User: A leucine on a target helix lies amid this site, touched by side chains from neighbouring binder strands. The target is a CobE/GbiG C-terminal domain-containing protein from Alphaproteobacteria, and the design is an 83-residue minibinder.

Target: MIAGIGFKSTVTITSFNELFESYIKRYSAFTVATSKEKAINAVFLKFVSTNHLKLVQIEEDAIYNIITPTVSHLSKKFKNVGSFCEAAALAAGGSASKIICERKISSDRLATIAIAETDGD

Starting binder: GNYDGIELREGEFIAKLFAPEKKNFVVALISKKSNVVEPVLIPRRDVKDAEHLRRVMLRRFKEFIKEQRAEEAAKEAKEALNN

The two are predicted to dock like this:
Amino acid sequence: MIAGIGFKSTVTITSFNELFESYIKRYSAFTVATSKEKAINAVFLKFVSTNHLKLVQIEEDAIYNIITPTVSHLSKKFKNVGSFCEAAALAAGGSASKIICERKISSDRLATIAIAETDGD
Amino acid sequence: GNYDGIELREGEFIAKLFAPEKKNFVVALISKKSNVVEPVLIPRRDVKDAEHLRRVMLRRFKEFIKEQRAEEAAKEAKEALNN
């Protein structure tokens, strides 16, 4: 199980703790994934450390390519990309992974999560 | 002193220090090969100066590298048994 996580720069530890209690614990998704740029955010790193989570960073191009093949048939009108956390979860989970919890947002709307089930390498 | 931008490198491994929050320094230990990121919180009260912080970071960095290499070796041993 992998939790893909997205967040705004104004995110707080409370935003992440809500997602931990509501989703990470429920799905036992103790490996978390986000973009390389987001993976070095100090608030996020504190959250990961205090909850003993495993963190995997994803190259931005890998996230973009997953989104692009999924919606590449649209050619350019997929500005509806509120699926960053889903793309991160799938990128970390690999080609055999699938979304089992679609995008959810913290009550303060500062952080998002999706859960992917992994069934292979 | 100013602690921002301290970075350690050894091959594929990186340790980055971030702007300190009020109580802790935050360090990211990164494997570029596996994409694993291990955060480390170092309490500010445990750090005397910049040189002390660098030594603490280096110790944690070497431990992380050892752990990453052990995990890689275990994975390779498992693959060899499957051949």

How do they meet?

Expert: Binder strand 4 pairs with the target strand carrying Leu55 and Gln57, while binder side chains cover the helical patch around that leucine, Leu45, and its neighbour Lys46. All structures and outcomes here are computed, not measured.

User: What does changing binder valine 37 to leucine do?

Expert: Val37 makes a backbone hydrogen bond with target Leu55 and rests against Leu55 and Gln57. Predicted binding is far weaker than at the start. The variant has no reliable placement, perhaps because leucine is longer and less suited to a strand.

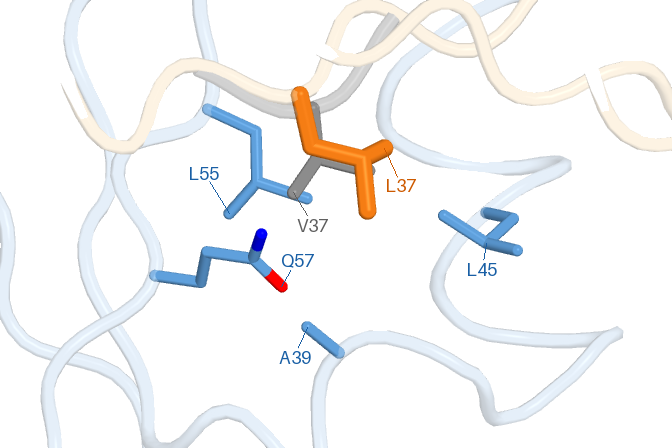
Valine 37 to leucine near target Leu45, Leu55 and Gln57, with the old side chain gray, the new one orange and target residues blue. These views use one predicted model apiece and draw its polar contacts as dashes; the text follows the consensus of the predictions, so the two can differ.

User: And valine 26 to alanine with valine 36 to isoleucine?

Expert: Val26, on strand 3, touches target Ala42 and Leu45, while Val36 grazes Lys54 and Leu55. The pair ranks far lower, with no dependable bound arrangement. Alanine may leave a hollow over Leu45, but neither substitution is isolated.

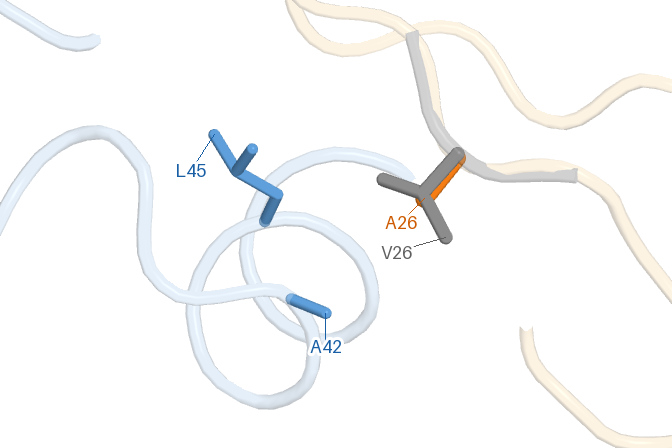
Valine 26 to alanine, overlaid on the earlier pose, with target Ala42 and Leu45.

User: What about glutamate 51 to lysine?

Expert: Binder Glu51, on helix 1, has no consistent target contact. The variant ranks lower. Lysine makes no lasting contact either, so the contacts don't explain the drop.

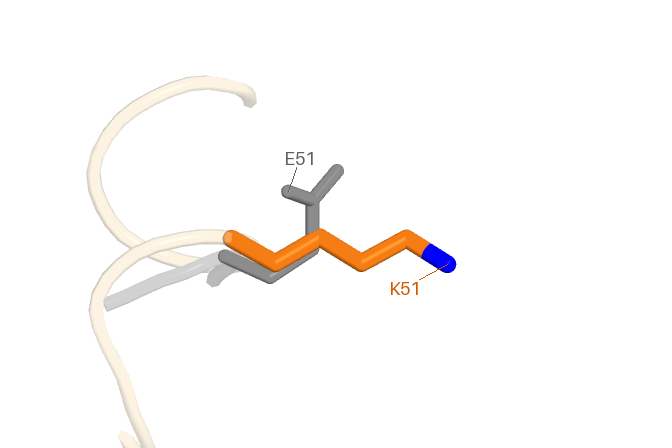
Glutamate 51 to lysine, with no target residue near enough to draw.

User: Phenylalanine 18 to aspartate?

Expert: Phe18, on strand 2, covers target Ile40 and Leu45. Predicted binding becomes much weaker, and the binder's position is uncertain. A short, charged side chain probably suits these hydrophobic partners poorly.

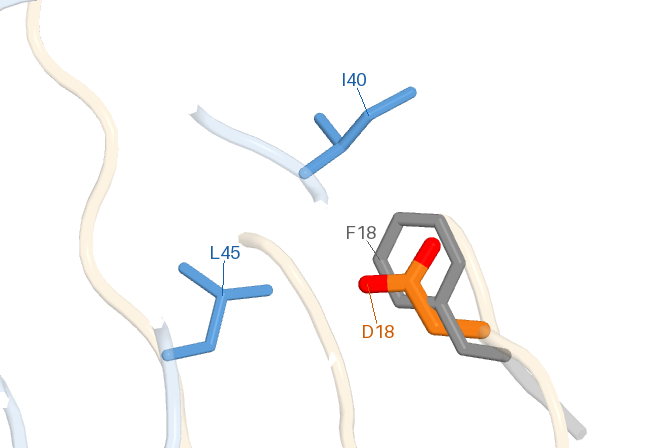
Phenylalanine 18 to aspartate, overlaid on the earlier pose, with target Ile40 and Leu45.

User: How about valine 37 to tyrosine plus proline 39 to leucine?

Expert: Val37 lies against the target strand, and Pro39 nestles against target Leu45, Val48 and Ser49. This variant ranks far below the start. No convincing complex emerges, and either larger side chain could be crowding the interface.

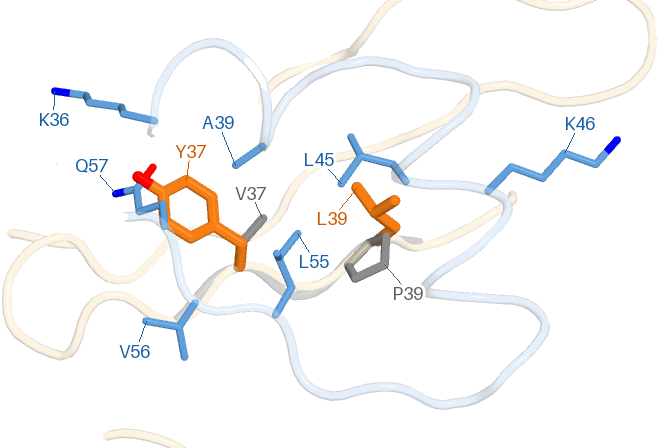
Valine 37 to tyrosine and proline 39 to leucine, overlaid on the earlier pose, near target Leu45, Leu55 and Gln57.

User: Asparagine 24 to glutamate?

Expert: Asn24, on strand 3, makes no regular contact with the target. Predicted binding is far stronger, and this variant becomes the running best. Glu24 lies against target Lys46 and forms a salt bridge with it. The gain likely comes from giving that lysine another acidic partner alongside binder Glu21.

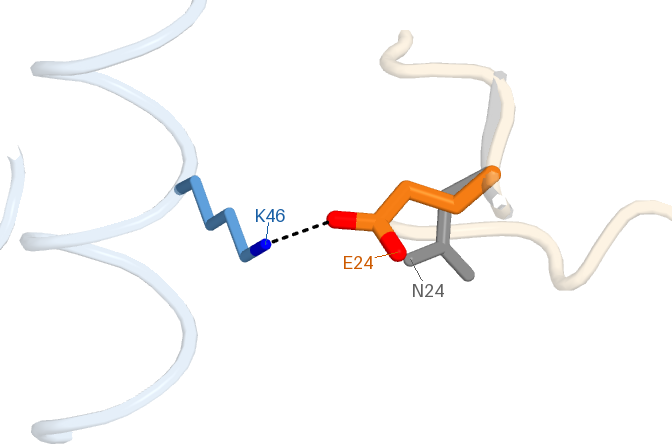
Asparagine 24 to glutamate beside target Lys46.

User: What happens with glutamate 24 to leucine?

Expert: Glu24 offers target Lys46 both packing and an opposite charge. Leucine ranks lower than the running best. It still touches the lysine but cannot form the salt bridge, which suggests that the charge matters.

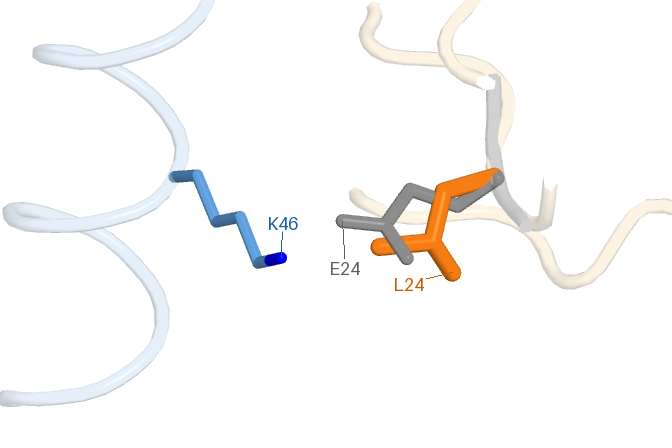
Glutamate 24 to leucine beside target Lys46.

User: Valine 26 to tyrosine?

Expert: In the running best, Val26 sits against target Leu45. Much weaker binding is predicted, with no trustworthy docking. The aromatic ring is probably too large for the space between binder sheet and target helix.

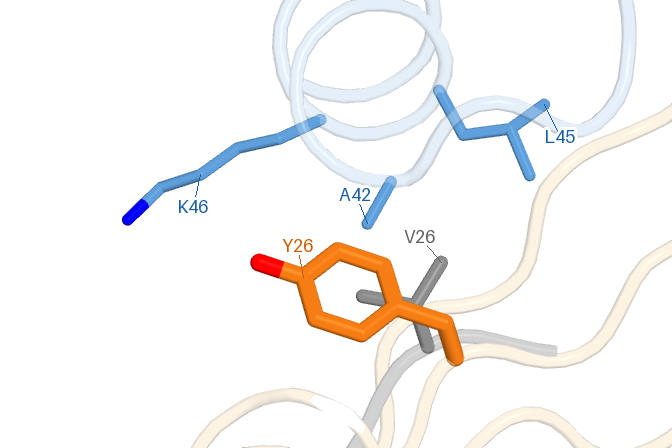
Valine 26 to tyrosine with target Ala42, Leu45 and Lys46.

User: And valine 37 to phenylalanine?

Expert: Val37 still contacts target Leu55 and Gln57. The variant ranks far lower and cannot be placed with confidence. As with leucine and tyrosine, extra bulk may interfere with strand pairing.

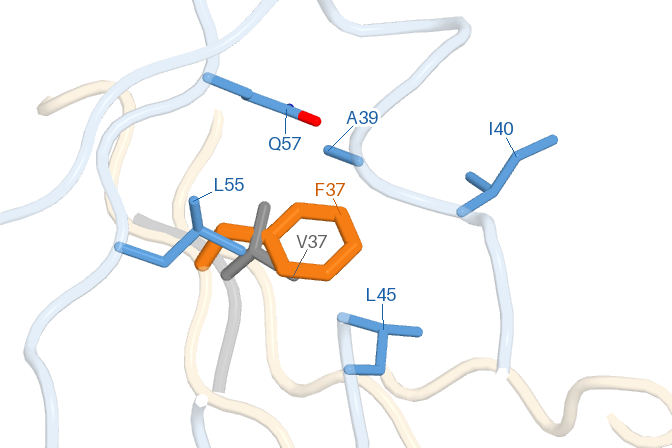
Valine 37 to phenylalanine near target Leu45, Leu55 and Gln57.

User: Asparagine 35 to glutamine?

Expert: Asn35, on strand 4, touches target Gln57, and their backbones share a hydrogen bond. Predicted binding is far weaker, and the bound geometry is unresolved. Both side chains end in an amide, so the added length may be the difficulty.

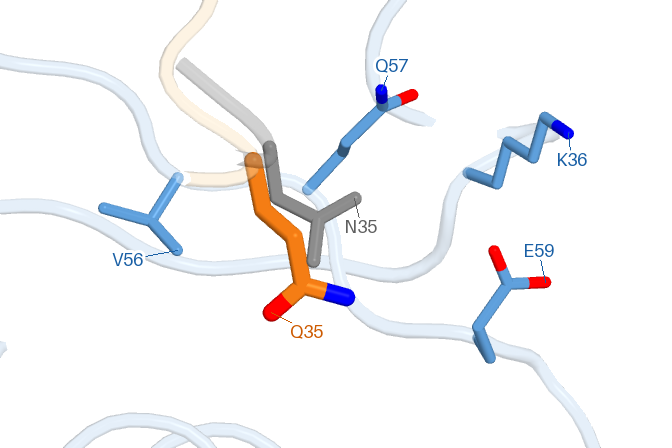
Asparagine 35 to glutamine near target Val56, Gln57 and Glu59.

User: What does glutamate 24 to aspartate do?

Expert: Glu24 is salt-bridged to target Lys46. Aspartate ranks far below it. The charge is unchanged, but Asp24 only brushes the lysine, so reach appears to matter too.

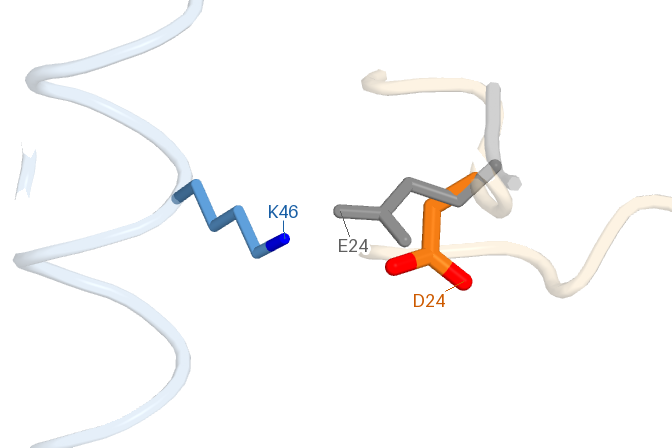
Glutamate 24 to aspartate beside target Lys46.

User: Proline 39 to arginine together with leucine 41 to isoleucine?

Expert: Pro39 meets target Leu45, Val48 and Ser49, and binder Leu41 meets Lys46 and Ser49. Computed binding is much weaker, without a well-defined complex. A long, charged arginine may not fit in proline's place, though this pair cannot separate the two effects.

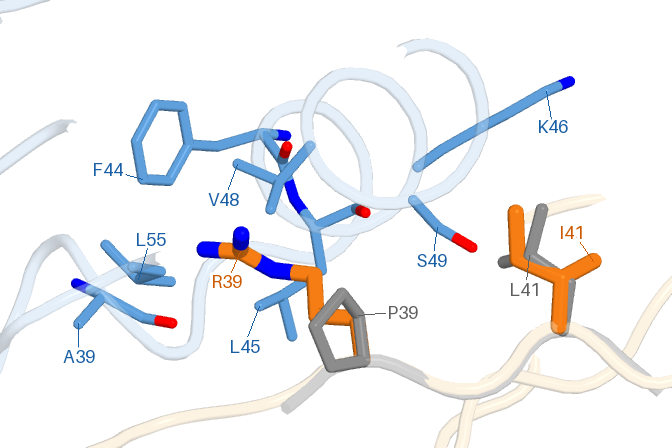
Proline 39 to arginine and leucine 41 to isoleucine, overlaid on the earlier pose, near target Leu45, Lys46, Val48 and Ser49.

User: Phenylalanine 18 to methionine with lysine 22 to proline?

Expert: Phe18 rests on target Ile40 and Leu45, while binder Lys22 sits in a loop without a regular target partner. The variant ranks higher, and both substitutions join Glu24 in the running best. Met18 keeps the same partners, Pro22 gains none, and binder Glu21 now touches target Ala42. Flexible methionine may fit better, or proline may stiffen the loop, so the credit stays unassigned.

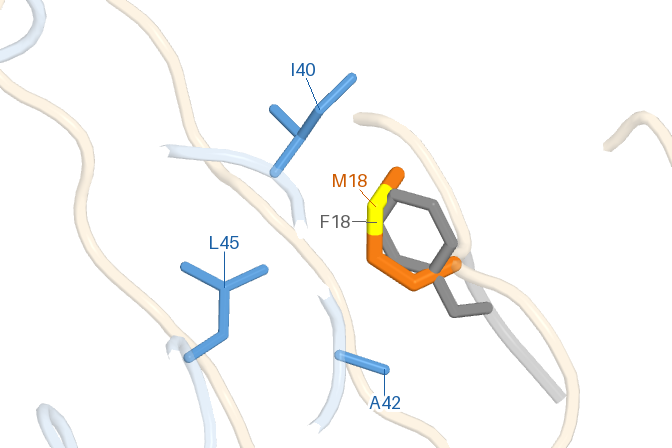
Phenylalanine 18 to methionine with target Ile40, Ala42 and Leu45.

User: Valine 36 to glutamate?

Expert: Val36 only skims target Lys54 and Leu55. The ranking is essentially unchanged, so valine stays. Glu36 leans on Lys54 and binder Glu21 gains packing against target Lys46, but these contacts seem to bring little net benefit.

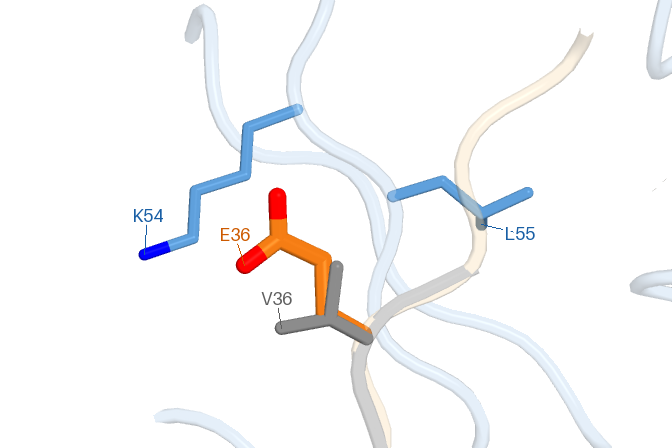
Valine 36 to glutamate with target Lys54 and Leu55.

User: How about methionine 18 to isoleucine?

Expert: Met18 contacts target Ile40 and Leu45. Predicted binding is stronger, making this the running best. Ile18 keeps both partners and adds Ala42, while binder Glu21 loses its packing against Ala42, and Glu24 its packing against Lys46. A branched, strand-favoring side chain may fill this patch well enough to outweigh those losses.

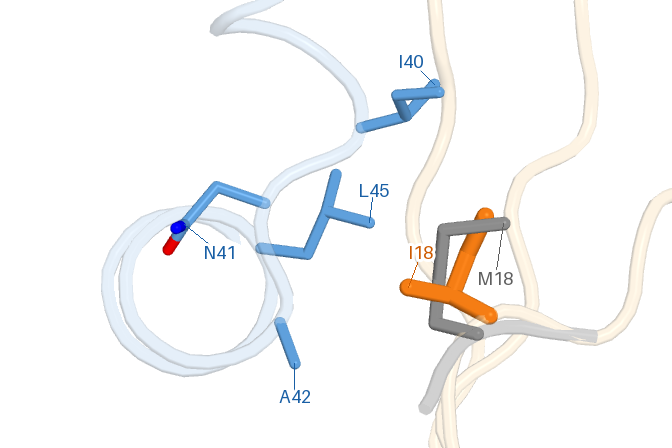
Methionine 18 to isoleucine with target Ile40, Ala42 and Leu45.

User: Serine 31 to alanine with leucine 41 to isoleucine?

Expert: Ser31, on strand 3, grazes target Gln57, and Leu41 touches target Lys46 and Ser49. The variant ranks about level, and neither substitution is kept. Ala31 has no persistent contact, while Ile41 retains leucine's partners. That tolerance hints that arginine is the problem in the earlier pairing with Ile41.

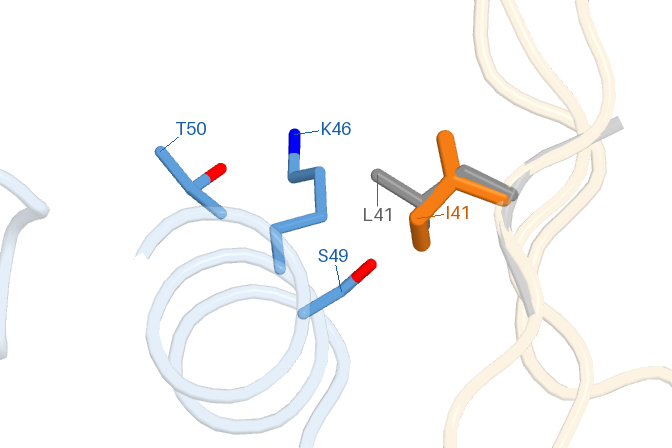
Leucine 41 to isoleucine with target Lys46, Ser49 and Thr50.

User: Which design ranks highest overall?

Expert: The one carrying phenylalanine 18 to isoleucine, lysine 22 to proline and asparagine 24 to glutamate. It ranks far above the start, with a confidently predicted interface.

Its sequence: GNYDGIELREGEFIAKLIAPEPKEFVVALISKKSNVVEPVLIPRRDVKDAEHLRRVMLRRFKEFIKEQRAEEAAKEAKEALNN

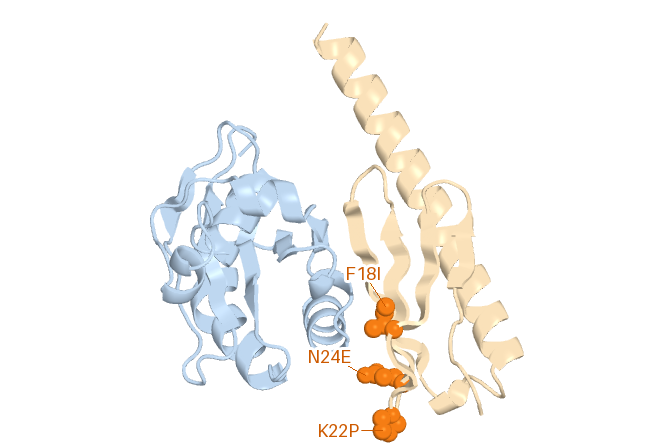
The final complex, with the target pale blue, the binder pale orange and side chains that differ from the start as orange spheres.

User: What does this target want from a binder?

Expert: The predictions favor compact residues along strand 4: Asn35 and Val37 to pair with target Gln57 and Leu55, and Pro39 against the helix. The patch around target Leu45 suits moderately sized hydrophobic side chains, Ile18 and Val26, and binder position 41 appears to accept leucine or isoleucine.

Near target Lys46 they favor glutamates. Glu21 holds the salt bridge in the final design, and glutamate outranks asparagine, leucine and aspartate at 24, although Glu24 is no longer among the steady final contacts.

They disfavor larger side chains at 35 and 37, tyrosine at 26, aspartate at 18 and lysine at 51. Shrinking Val26 or replacing Pro39 also looks risky, though that evidence comes only from paired substitutions.